The target is a protein of the HdeA/HdeB family from Pseudomonadota. The site in question is an exposed β-strand edge and the helical surface beside it, which carries a mix of aromatic and charged side chains.

Target sequence: MAMLFKAKRVWVVAFVLGLGHATASDVQARECTRLAFSVNDYGIEIPRRDSQRLLDAYIKEWTAERGITNYTVGKKEVSCELFLDFGFFDEHTCRAEAPVCW

The starting design, a 64-residue minibinder: QTELQREMMKEIMELRKKLGGRDYSVSAEGMDEEQKRLAKMSPEERQMVMQLRGLKVALKAAAA

Folding the sequences together gives this model.
Amino acid sequence: MAMLFKAKRVWVVAFVLGLGHATASDVQARECTRLAFSVNDYGIEIPRRDSQRLLDAYIKEWTAERGITNYTVGKKEVSCELFLDFGFFDEHTCRAEAPVCW
Amino acid sequence: QTELQREMMKEIMELRKKLGGRDYSVSAEGMDEEQKRLAKMSPEERQMVMQLRGLKVALKAAAA
Repeated sequence: MAMLFKAKRVWVVAFVLGLGHATASDVQARECTRLAFSVNDYGIEIPRRDSQRLLDAYIKEWTAERGITNYTVGKKEVSCELFLDFGFFDEHTCRAEAPVCW
Repeated sequence: QTELQREMMKEIMELRKKLGGRDYSVSAEGMDEEQKRLAKMSPEERQMVMQLRGLKVALKAAAA
């Protein structure tokens, strides 16, 4: 019942040994978080584009600060809400978010 | 008041110019990343962000 010390993933060939679910299934994506970047700006195109672009940069910075070098980024989702409407011009807040797992 | 709303919009525009034309925030699930981001700003920049956000909230409430 005490399996071999699978030690890291490298030698884990004998590892998936029936230890418990904590080691057997889906162990690779152990931690995930959702990172988001919101931009409020004129119109909708600028904040929609900028929130996505800045989210990409934020993910890189966020992971680097934590020493996370092997991570995956899931599906990026963007949503925009009207914030102010002044007749012929408006402002939107757009939020881009994605799951990041390591 | 219409005059008060006009003055708030004017101040919002001035603050936005000083902040480089945008107001943005970040988040990570279960963490206070926006607080950390604000803490990395200079005191002057952080004060402008908080003033801008306060004005936007007040303007939105007055327009409702």

Every structure and binding outcome here is a computer prediction, not a measurement.

In the starting model, a strand of the binder paired with that edge, with binder Asp23, Ser25, Ser27 and Glu29 making backbone hydrogen bonds to target Asn40, Ser38, Ala36 and Arg34, respectively. Binder Tyr24 and Val26 rested against target Phe37, while the binder's first and third helices reached a hydrophobic patch formed by target Phe83, Leu84 and Phe86. Each variant was built on the best design so far.

The first variant was M13R+D23S. Binder Met13, in the first helix, only grazed target Tyr42, and binder Asp23 paired with target Asn40. Once these swaps were introduced, the predicted interaction weakened. The model could not place the binder with confidence, so there were no contacts to explain why.

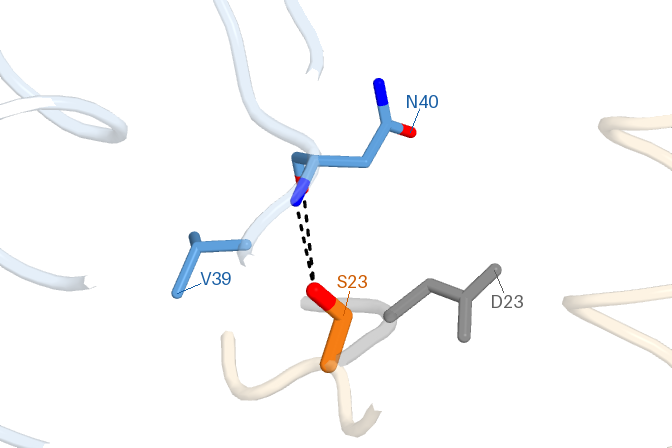
D23S beside target Val39 and Asn40, with the old side chain in gray, the new one in orange and target residues in blue. The close-ups each come from a single predicted structure, whose polar contacts are dashed; a bond that most other predictions lack is treated as absent in the text.

M9R+S25I changed binder Met9, which lay against target Phe86, and binder Ser25, the backbone partner of target Ser38. Applied to the starting design, it yielded a looser predicted binder with no reliable pose. Putting a charge against a phenylalanine may have been costly, but the two swaps were not separated.

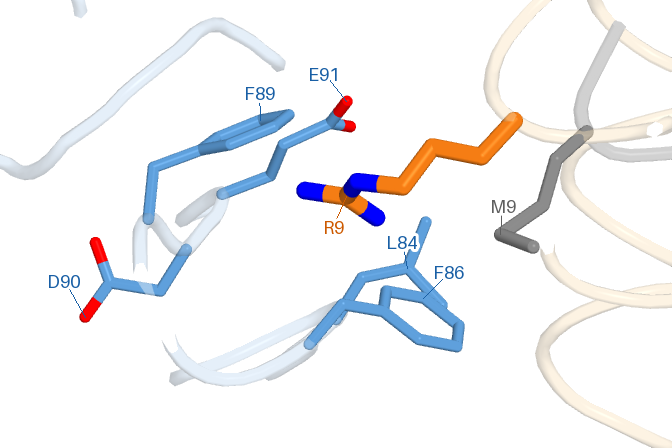
M9R near target Leu84, Phe86, Phe89, Asp90 and Glu91.

L59A shortened a leucine in the binder's third helix that leaned on target Leu84. The model indicated that this left the binder holding on far more tightly, and it became the best design so far. Ala59 made no lasting contact itself, but the pose shifted. Binder Met9 and Arg16 let go of their partners, while binder Asp32 and Glu34 formed salt bridges with target Arg66 and binder Arg53 settled against target Tyr58. Loosening the hold on the hydrophobic patch may have allowed a better fit against the target's helical surface.

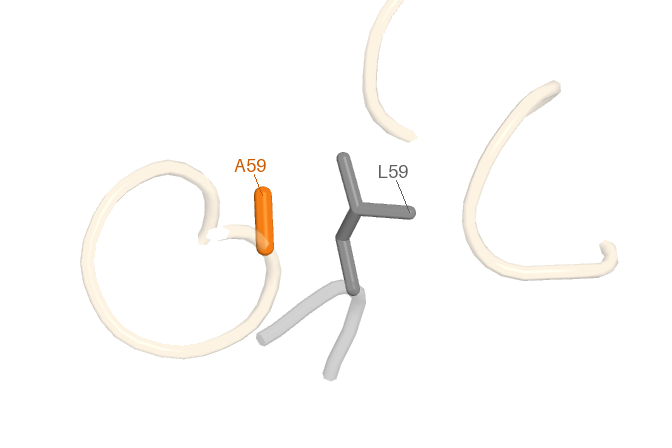
L59A, with the old binder laid onto the new pose.

Next came R22K+D23S+G30Y+V49A. Binder Arg22, just before the strand, formed a salt bridge with target Asp41, and binder Asp23 paired with target Asn40. Binder Gly30, just after the strand, brushed target Thr33, while Val49 in the third helix had no steady partner. With all four swaps in place, the predicted interaction strengthened, and they were carried forward. Lys22 and Ser23 kept the old contacts, and Ala49 stayed out of the interface. Tyr30 hydrogen-bonded to target Glu31 and Thr33 and nestled against target Trp62 and Trp102. That was the most visible change, although this variant alone could not assign the credit.

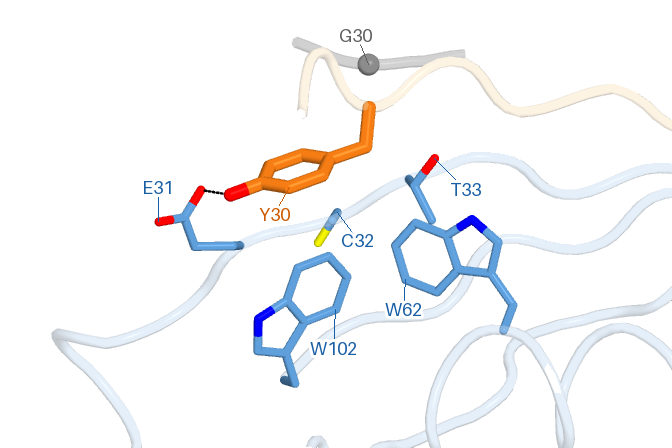
G30Y among target Glu31, Thr33, Trp62 and Trp102.

Y24K+S25K+Y30V+G54V replaced that new tyrosine along with binder Tyr24, which covered target Phe37, Val39 and Leu54. It also changed the binder's strand residue Ser25 and its Gly54, which lightly touched target Phe37. The result was a far looser predicted binder that could not be confidently placed. A lysine facing hydrophobic residues and crowding near target Phe37 are both plausible causes.

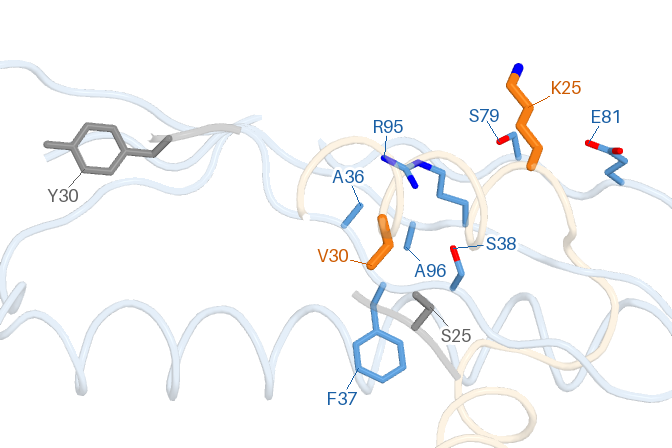
Y30V and S25K, laid onto the earlier design's pose, with target residues including Ala36, Phe37, Ser38 and Arg95.

S27K+E29R altered binder Ser27, which hydrogen-bonded to target Arg95, and binder Glu29, which lay along target Arg34. The pair was predicted to leave the binder attached less tightly. The backbone hydrogen bonds survived, but Lys27 now sat close to target Arg95, and Arg29 rested on target Arg34. Repulsion between positive charges is the likely explanation.

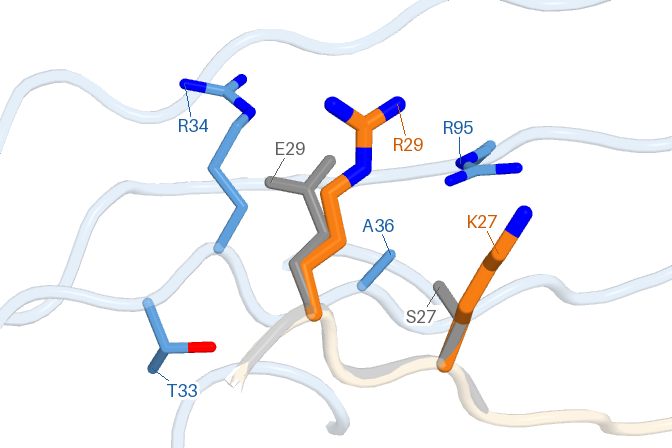
S27K and E29R opposite target Thr33, Arg34, Ala36 and Arg95.

Y30M+V57Y changed the binder tyrosine beside the target's Trp62 and Trp102, together with binder Val57, which fitted against target Phe37, Ala57 and Tyr58. Once both were introduced, the computed interaction weakened sharply, and no dependable pose emerged. Tyrosine may be too large for the space that valine filled, though Met30 could also have contributed.

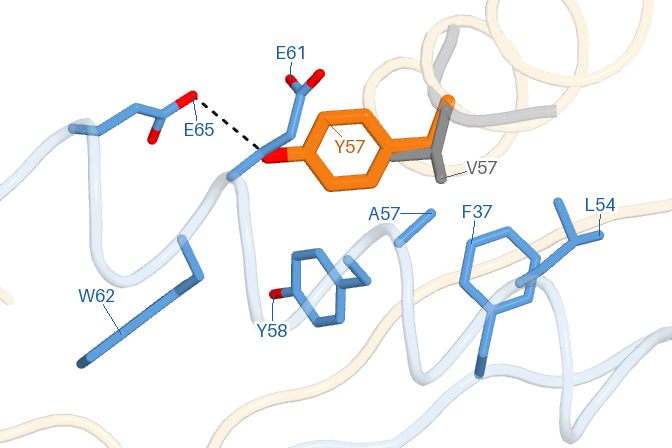
V57Y with target residues including Phe37, Leu54, Ala57 and Tyr58.

K22G+V26I+E34D+K60Q ranged across the interface. Binder Lys22 and Glu34 formed salt bridges with target Asp41 and Arg66, respectively, binder Val26 sat on target Phe37 and Tyr58, and binder Lys60 skimmed target Glu61. These swaps yielded a much looser binder in the model. Gly22 lost its salt bridge and Ile26 kept only target Phe37, although Asp34 still reached target Arg66 and Gln60 lay on target Glu61. The strand also slipped by two residues, so that binder Ser25 paired with target Asn40 and binder Ser27 with target Ser38. Losing the lysine anchor or enlarging the valine may have unsettled the original alignment.

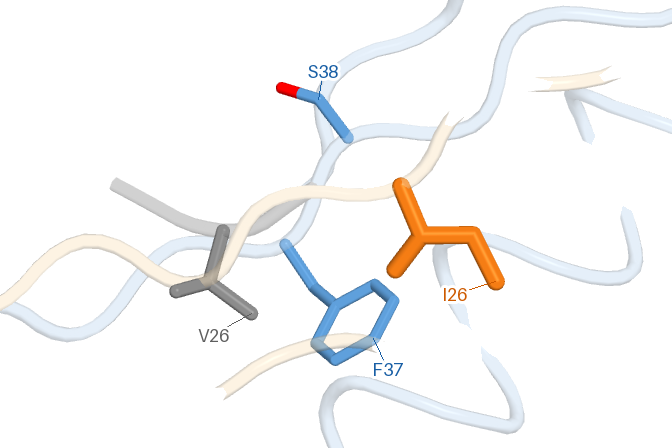
V26I by target Phe37 and Ser38, with the old binder laid onto the new pose.

D32N exchanged the binder loop aspartate that paired with target Arg66 for its neutral amide counterpart. By the prediction, this left the binder gripping far less tightly. Asn32 had no stable target contact. Because the two side chains are nearly the same size and nothing else was swapped, the lost charge pairing is the probable cause.

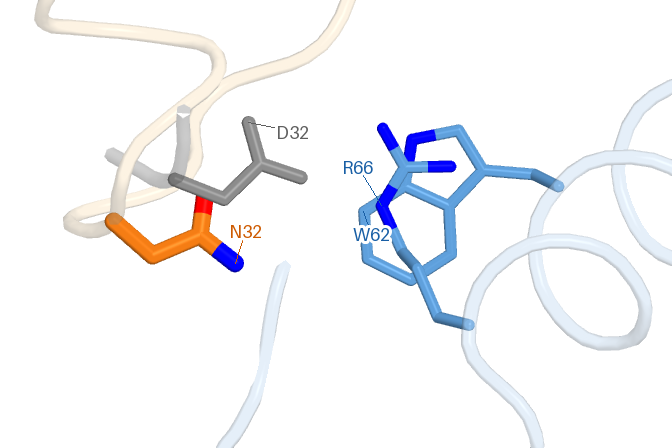
D32N near target Trp62 and Arg66.

Y30P+V57I returned to binder Tyr30, beside the two target tryptophans, and binder Val57, against target Phe37, Ala57 and Tyr58. With these swaps, the modelled interaction weakened. Pro30 only just reached target Thr33, Ile57 lost touch with target Ala57, and binder Glu34 lost its salt bridge to target Arg66. Proline may have reshaped the loop, or isoleucine may have fitted less neatly than valine.

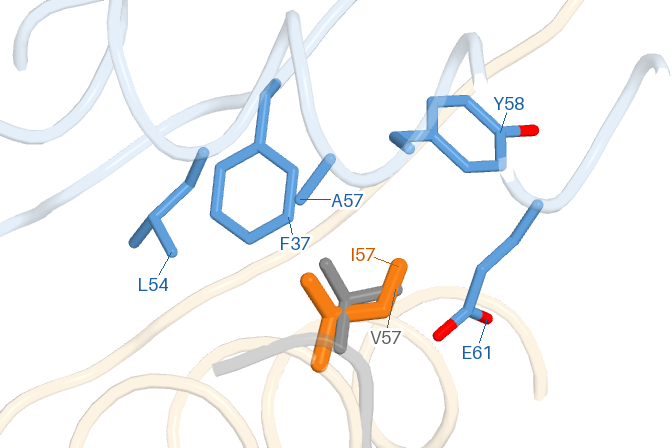
V57I facing target Phe37, Leu54, Ala57, Tyr58 and Glu61.

S23D+Y30G restored two starting residues, replacing binder Ser23, paired with target Asn40, and binder Tyr30, spread over target Glu31, Thr33, Trp62 and Trp102. It yielded a binder predicted to be about equal to the best design so far, and was not kept. Asp23 held the backbone pairing, while Gly30 made no steady contact. The tyrosine's extensive contacts therefore seemed to add little, which hints that R22K or V49A mattered in the earlier gain.

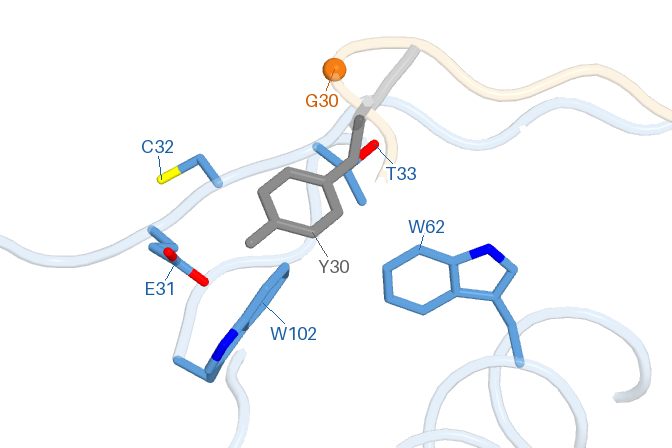
Y30G beside target Glu31, Thr33, Trp62 and Trp102.

S23N+E29R+Y30R+R53L changed three binder residues along the target's strand, plus binder Arg53, which lay on target Tyr58 and formed salt bridges with target Glu61 and Glu65. The model expected this variant to bind far less tightly and found no trustworthy pose. Removing those salt bridges and adding positive charge near target Arg34 could both have hurt.

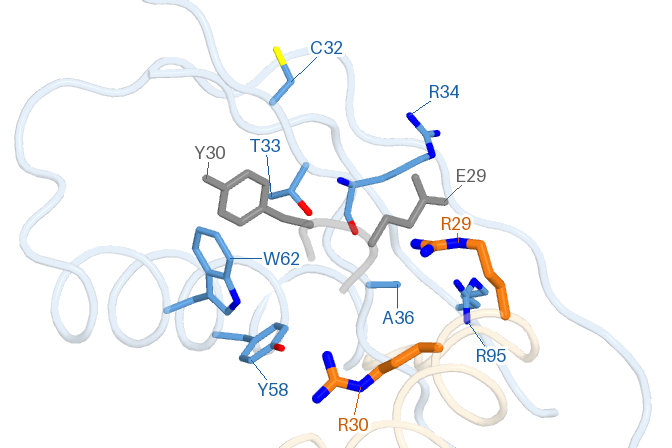
Y30R and E29R, laid onto the earlier design's pose, with target residues including Thr33, Arg34, Trp62 and Arg95.

In A28S+E34D, the outgoing residues were binder Ala28, in light contact with the target's strand and its Tyr58 and Trp62, and binder Glu34, paired with target Arg66 but close to target Glu65. Once the swaps were made, the predicted interaction persisted essentially unaltered, and neither was adopted. Ser28 and Asp34 kept the same neighbours, though binder Glu29 lost a backbone hydrogen bond to target Thr33. A shorter acid apparently sufficed to reach the arginine.

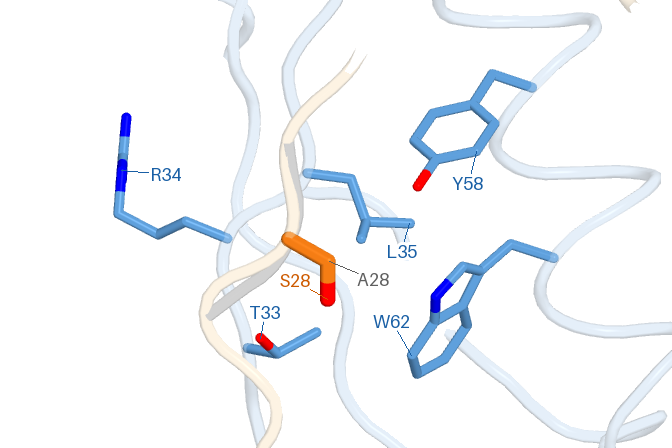
A28S among target Thr33, Arg34, Leu35, Tyr58 and Trp62.

S27A removed the hydroxyl from binder Ser27, which hydrogen-bonded to target Arg95. It gave a binder of about equivalent predicted strength, so the serine stayed. Ala27 lost that bond but still paired with target Ala36, suggesting that the backbone did the useful work here.

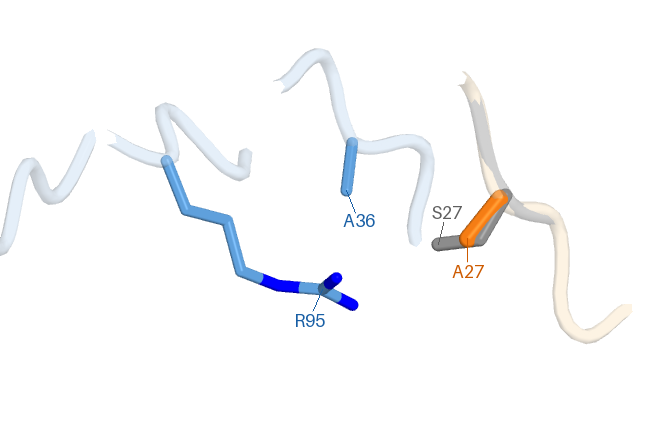
S27A next to target Ala36 and Arg95.

S23D was then tried alone, at the binder position paired with target Asn40. It was predicted to leave the binder holding about as tightly, and was not carried forward. Asp23 made the same backbone hydrogen bond, which presumably explains why either side chain served.

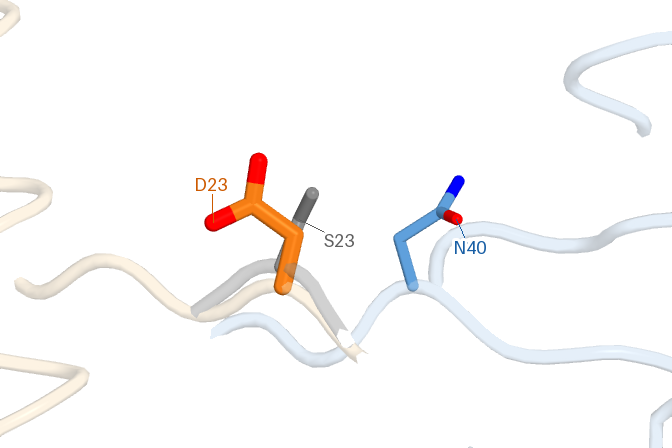
S23D opposite target Asn40.

S25W+R53V replaced binder Ser25, paired with target Ser38, and binder Arg53, which engaged target Tyr58, Glu61 and Glu65. After these swaps, the computed interaction weakened. Trp25 kept the pairing and spread across target Ser38, Asn40 and Thr93. Val53 still touched target Tyr58 but could form neither salt bridge, and binder Tyr30 lost some of its packing. The tryptophan's added surface apparently did not offset those losses, though its own effect was not isolated.

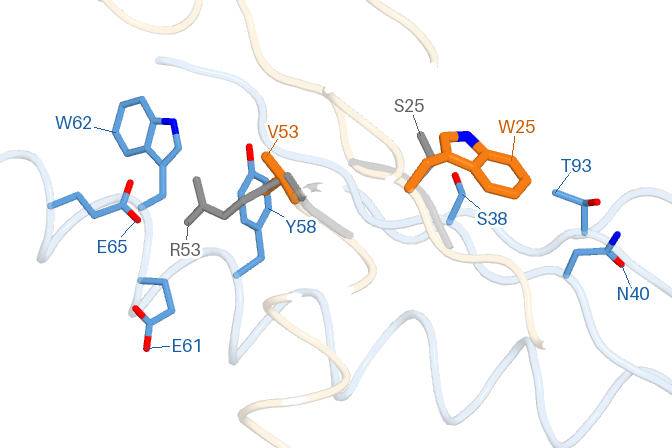
S25W and R53V with target residues including Ser38, Asn40, Tyr58, Glu61 and Glu65.

S23V+V57M changed binder Ser23, opposite target Asn40, and binder Val57, seated against target Phe37, Ala57 and Tyr58. It yielded a looser predicted binder. Val23 kept its backbone bond, and Met57 kept the valine's partners while also reaching target Glu61, but binder Ala58 came away from target Leu54. The longer side chain may have nudged the third helix out of place, which would fit the other variants that enlarged this position, though each carried a second swap.

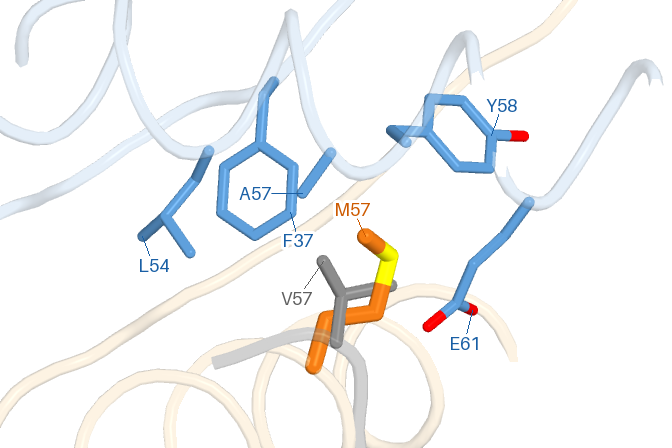
V57M against target Phe37, Leu54, Ala57, Tyr58 and Glu61.

Y24A+M31P replaced binder Tyr24, lying over target Phe37, Val39 and Leu54, and binder Met31, a loop residue that by now had no steady target contact. The model had this variant binding more tightly, making it the best design so far. Ala24 touched only target Phe37, and Pro31 stayed clear of the target. Binder Lys22 gained target Val39 and a salt bridge to target Asp50, and binder Ala28 settled onto target Trp62, while binder Ser27, Glu29 and Tyr30 gave up some contact. The smaller residue may have made room for the lysine, or the proline may have stiffened the loop in a helpful shape.

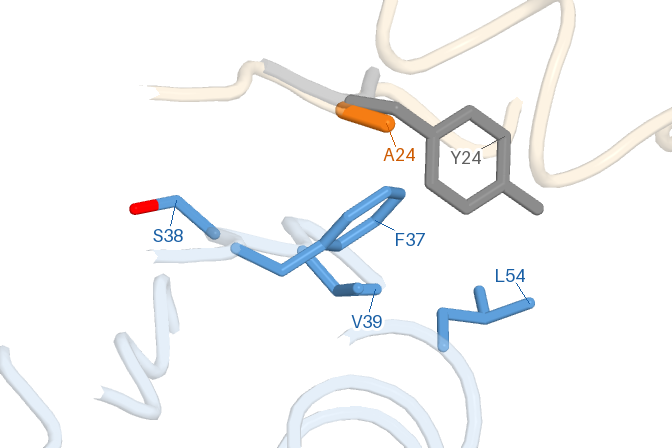
Y24A near target Phe37, Ser38, Val39 and Leu54.

A24Y+Y30D+E45D+K56Q changed binder Ala24, on target Phe37, and binder Tyr30, hydrogen-bonded to target Glu31, along with Glu45 and Lys56 of the third helix, neither of which had a lasting partner. Once these were introduced, the predicted interaction weakened greatly, and the binder's placement became uncertain. Restoring the tyrosine may have undone the previous gain, and Asp30 may have been repelled by target Glu31.

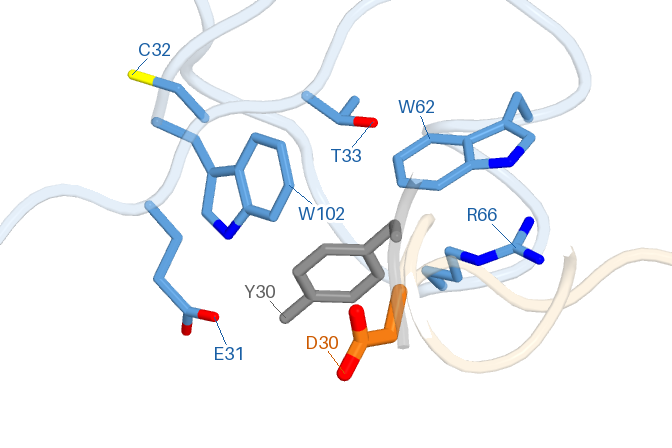
Y30D, laid onto the earlier design's pose, with target residues including Glu31, Trp62, Arg66 and Trp102.

The best design overall was the one produced by Y24A+M31P. It differed from the start by R22K+D23S+Y24A+G30Y+M31P+V49A+L59A, had a confidently modelled interface and was predicted to bind far better.

Its sequence: QTELQREMMKEIMELRKKLGGKSASVSAEYPDEEQKRLAKMSPEERQMAMQLRGLKVAAKAAAA

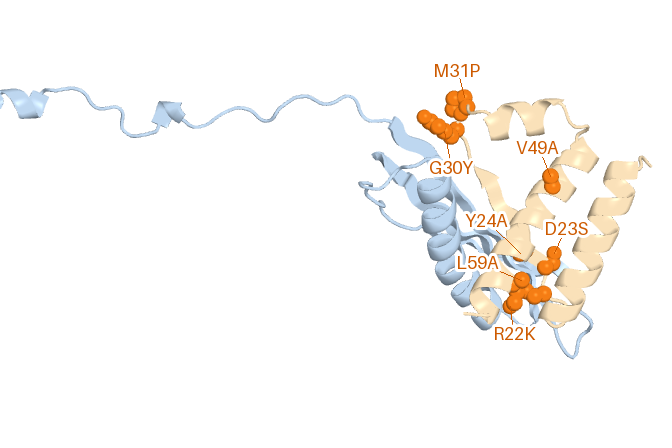
The whole final complex, with the target in pale blue, the binder in pale orange and side chains that differ from the start as orange spheres.

For this target, the predictions favor a binder strand held in register, with positions 23, 25, 27 and 29 pairing through their backbones with target Asn40, Ser38, Ala36 and Arg34. Serine or aspartate served at binder position 23, and serine or alanine at 27. Compact hydrophobic side chains suited the surface formed by target Phe37, Tyr58 and Trp62: alanine at binder positions 24 and 28, and valine at 26 and 57. Alanine at binder position 59 favored the pose that engaged the target's helical surface.

Around that core, the predictions favor complementary charges. The clearest case was an acid at binder position 32 facing target Arg66, accompanied by either acid at 34. Evidence from combined swaps also supports binder Arg53 against target Glu61 and Glu65, and binder Lys22 against target Asp41 and Asp50. Binder position 30 accepted tyrosine or glycine despite their very different contacts. The predictions argue against neutralizing binder Asp32 and, less directly, against removing the positive charges at 22 and 53, enlarging binder Val57, or placing positive side chains beside target Arg34 and Arg95.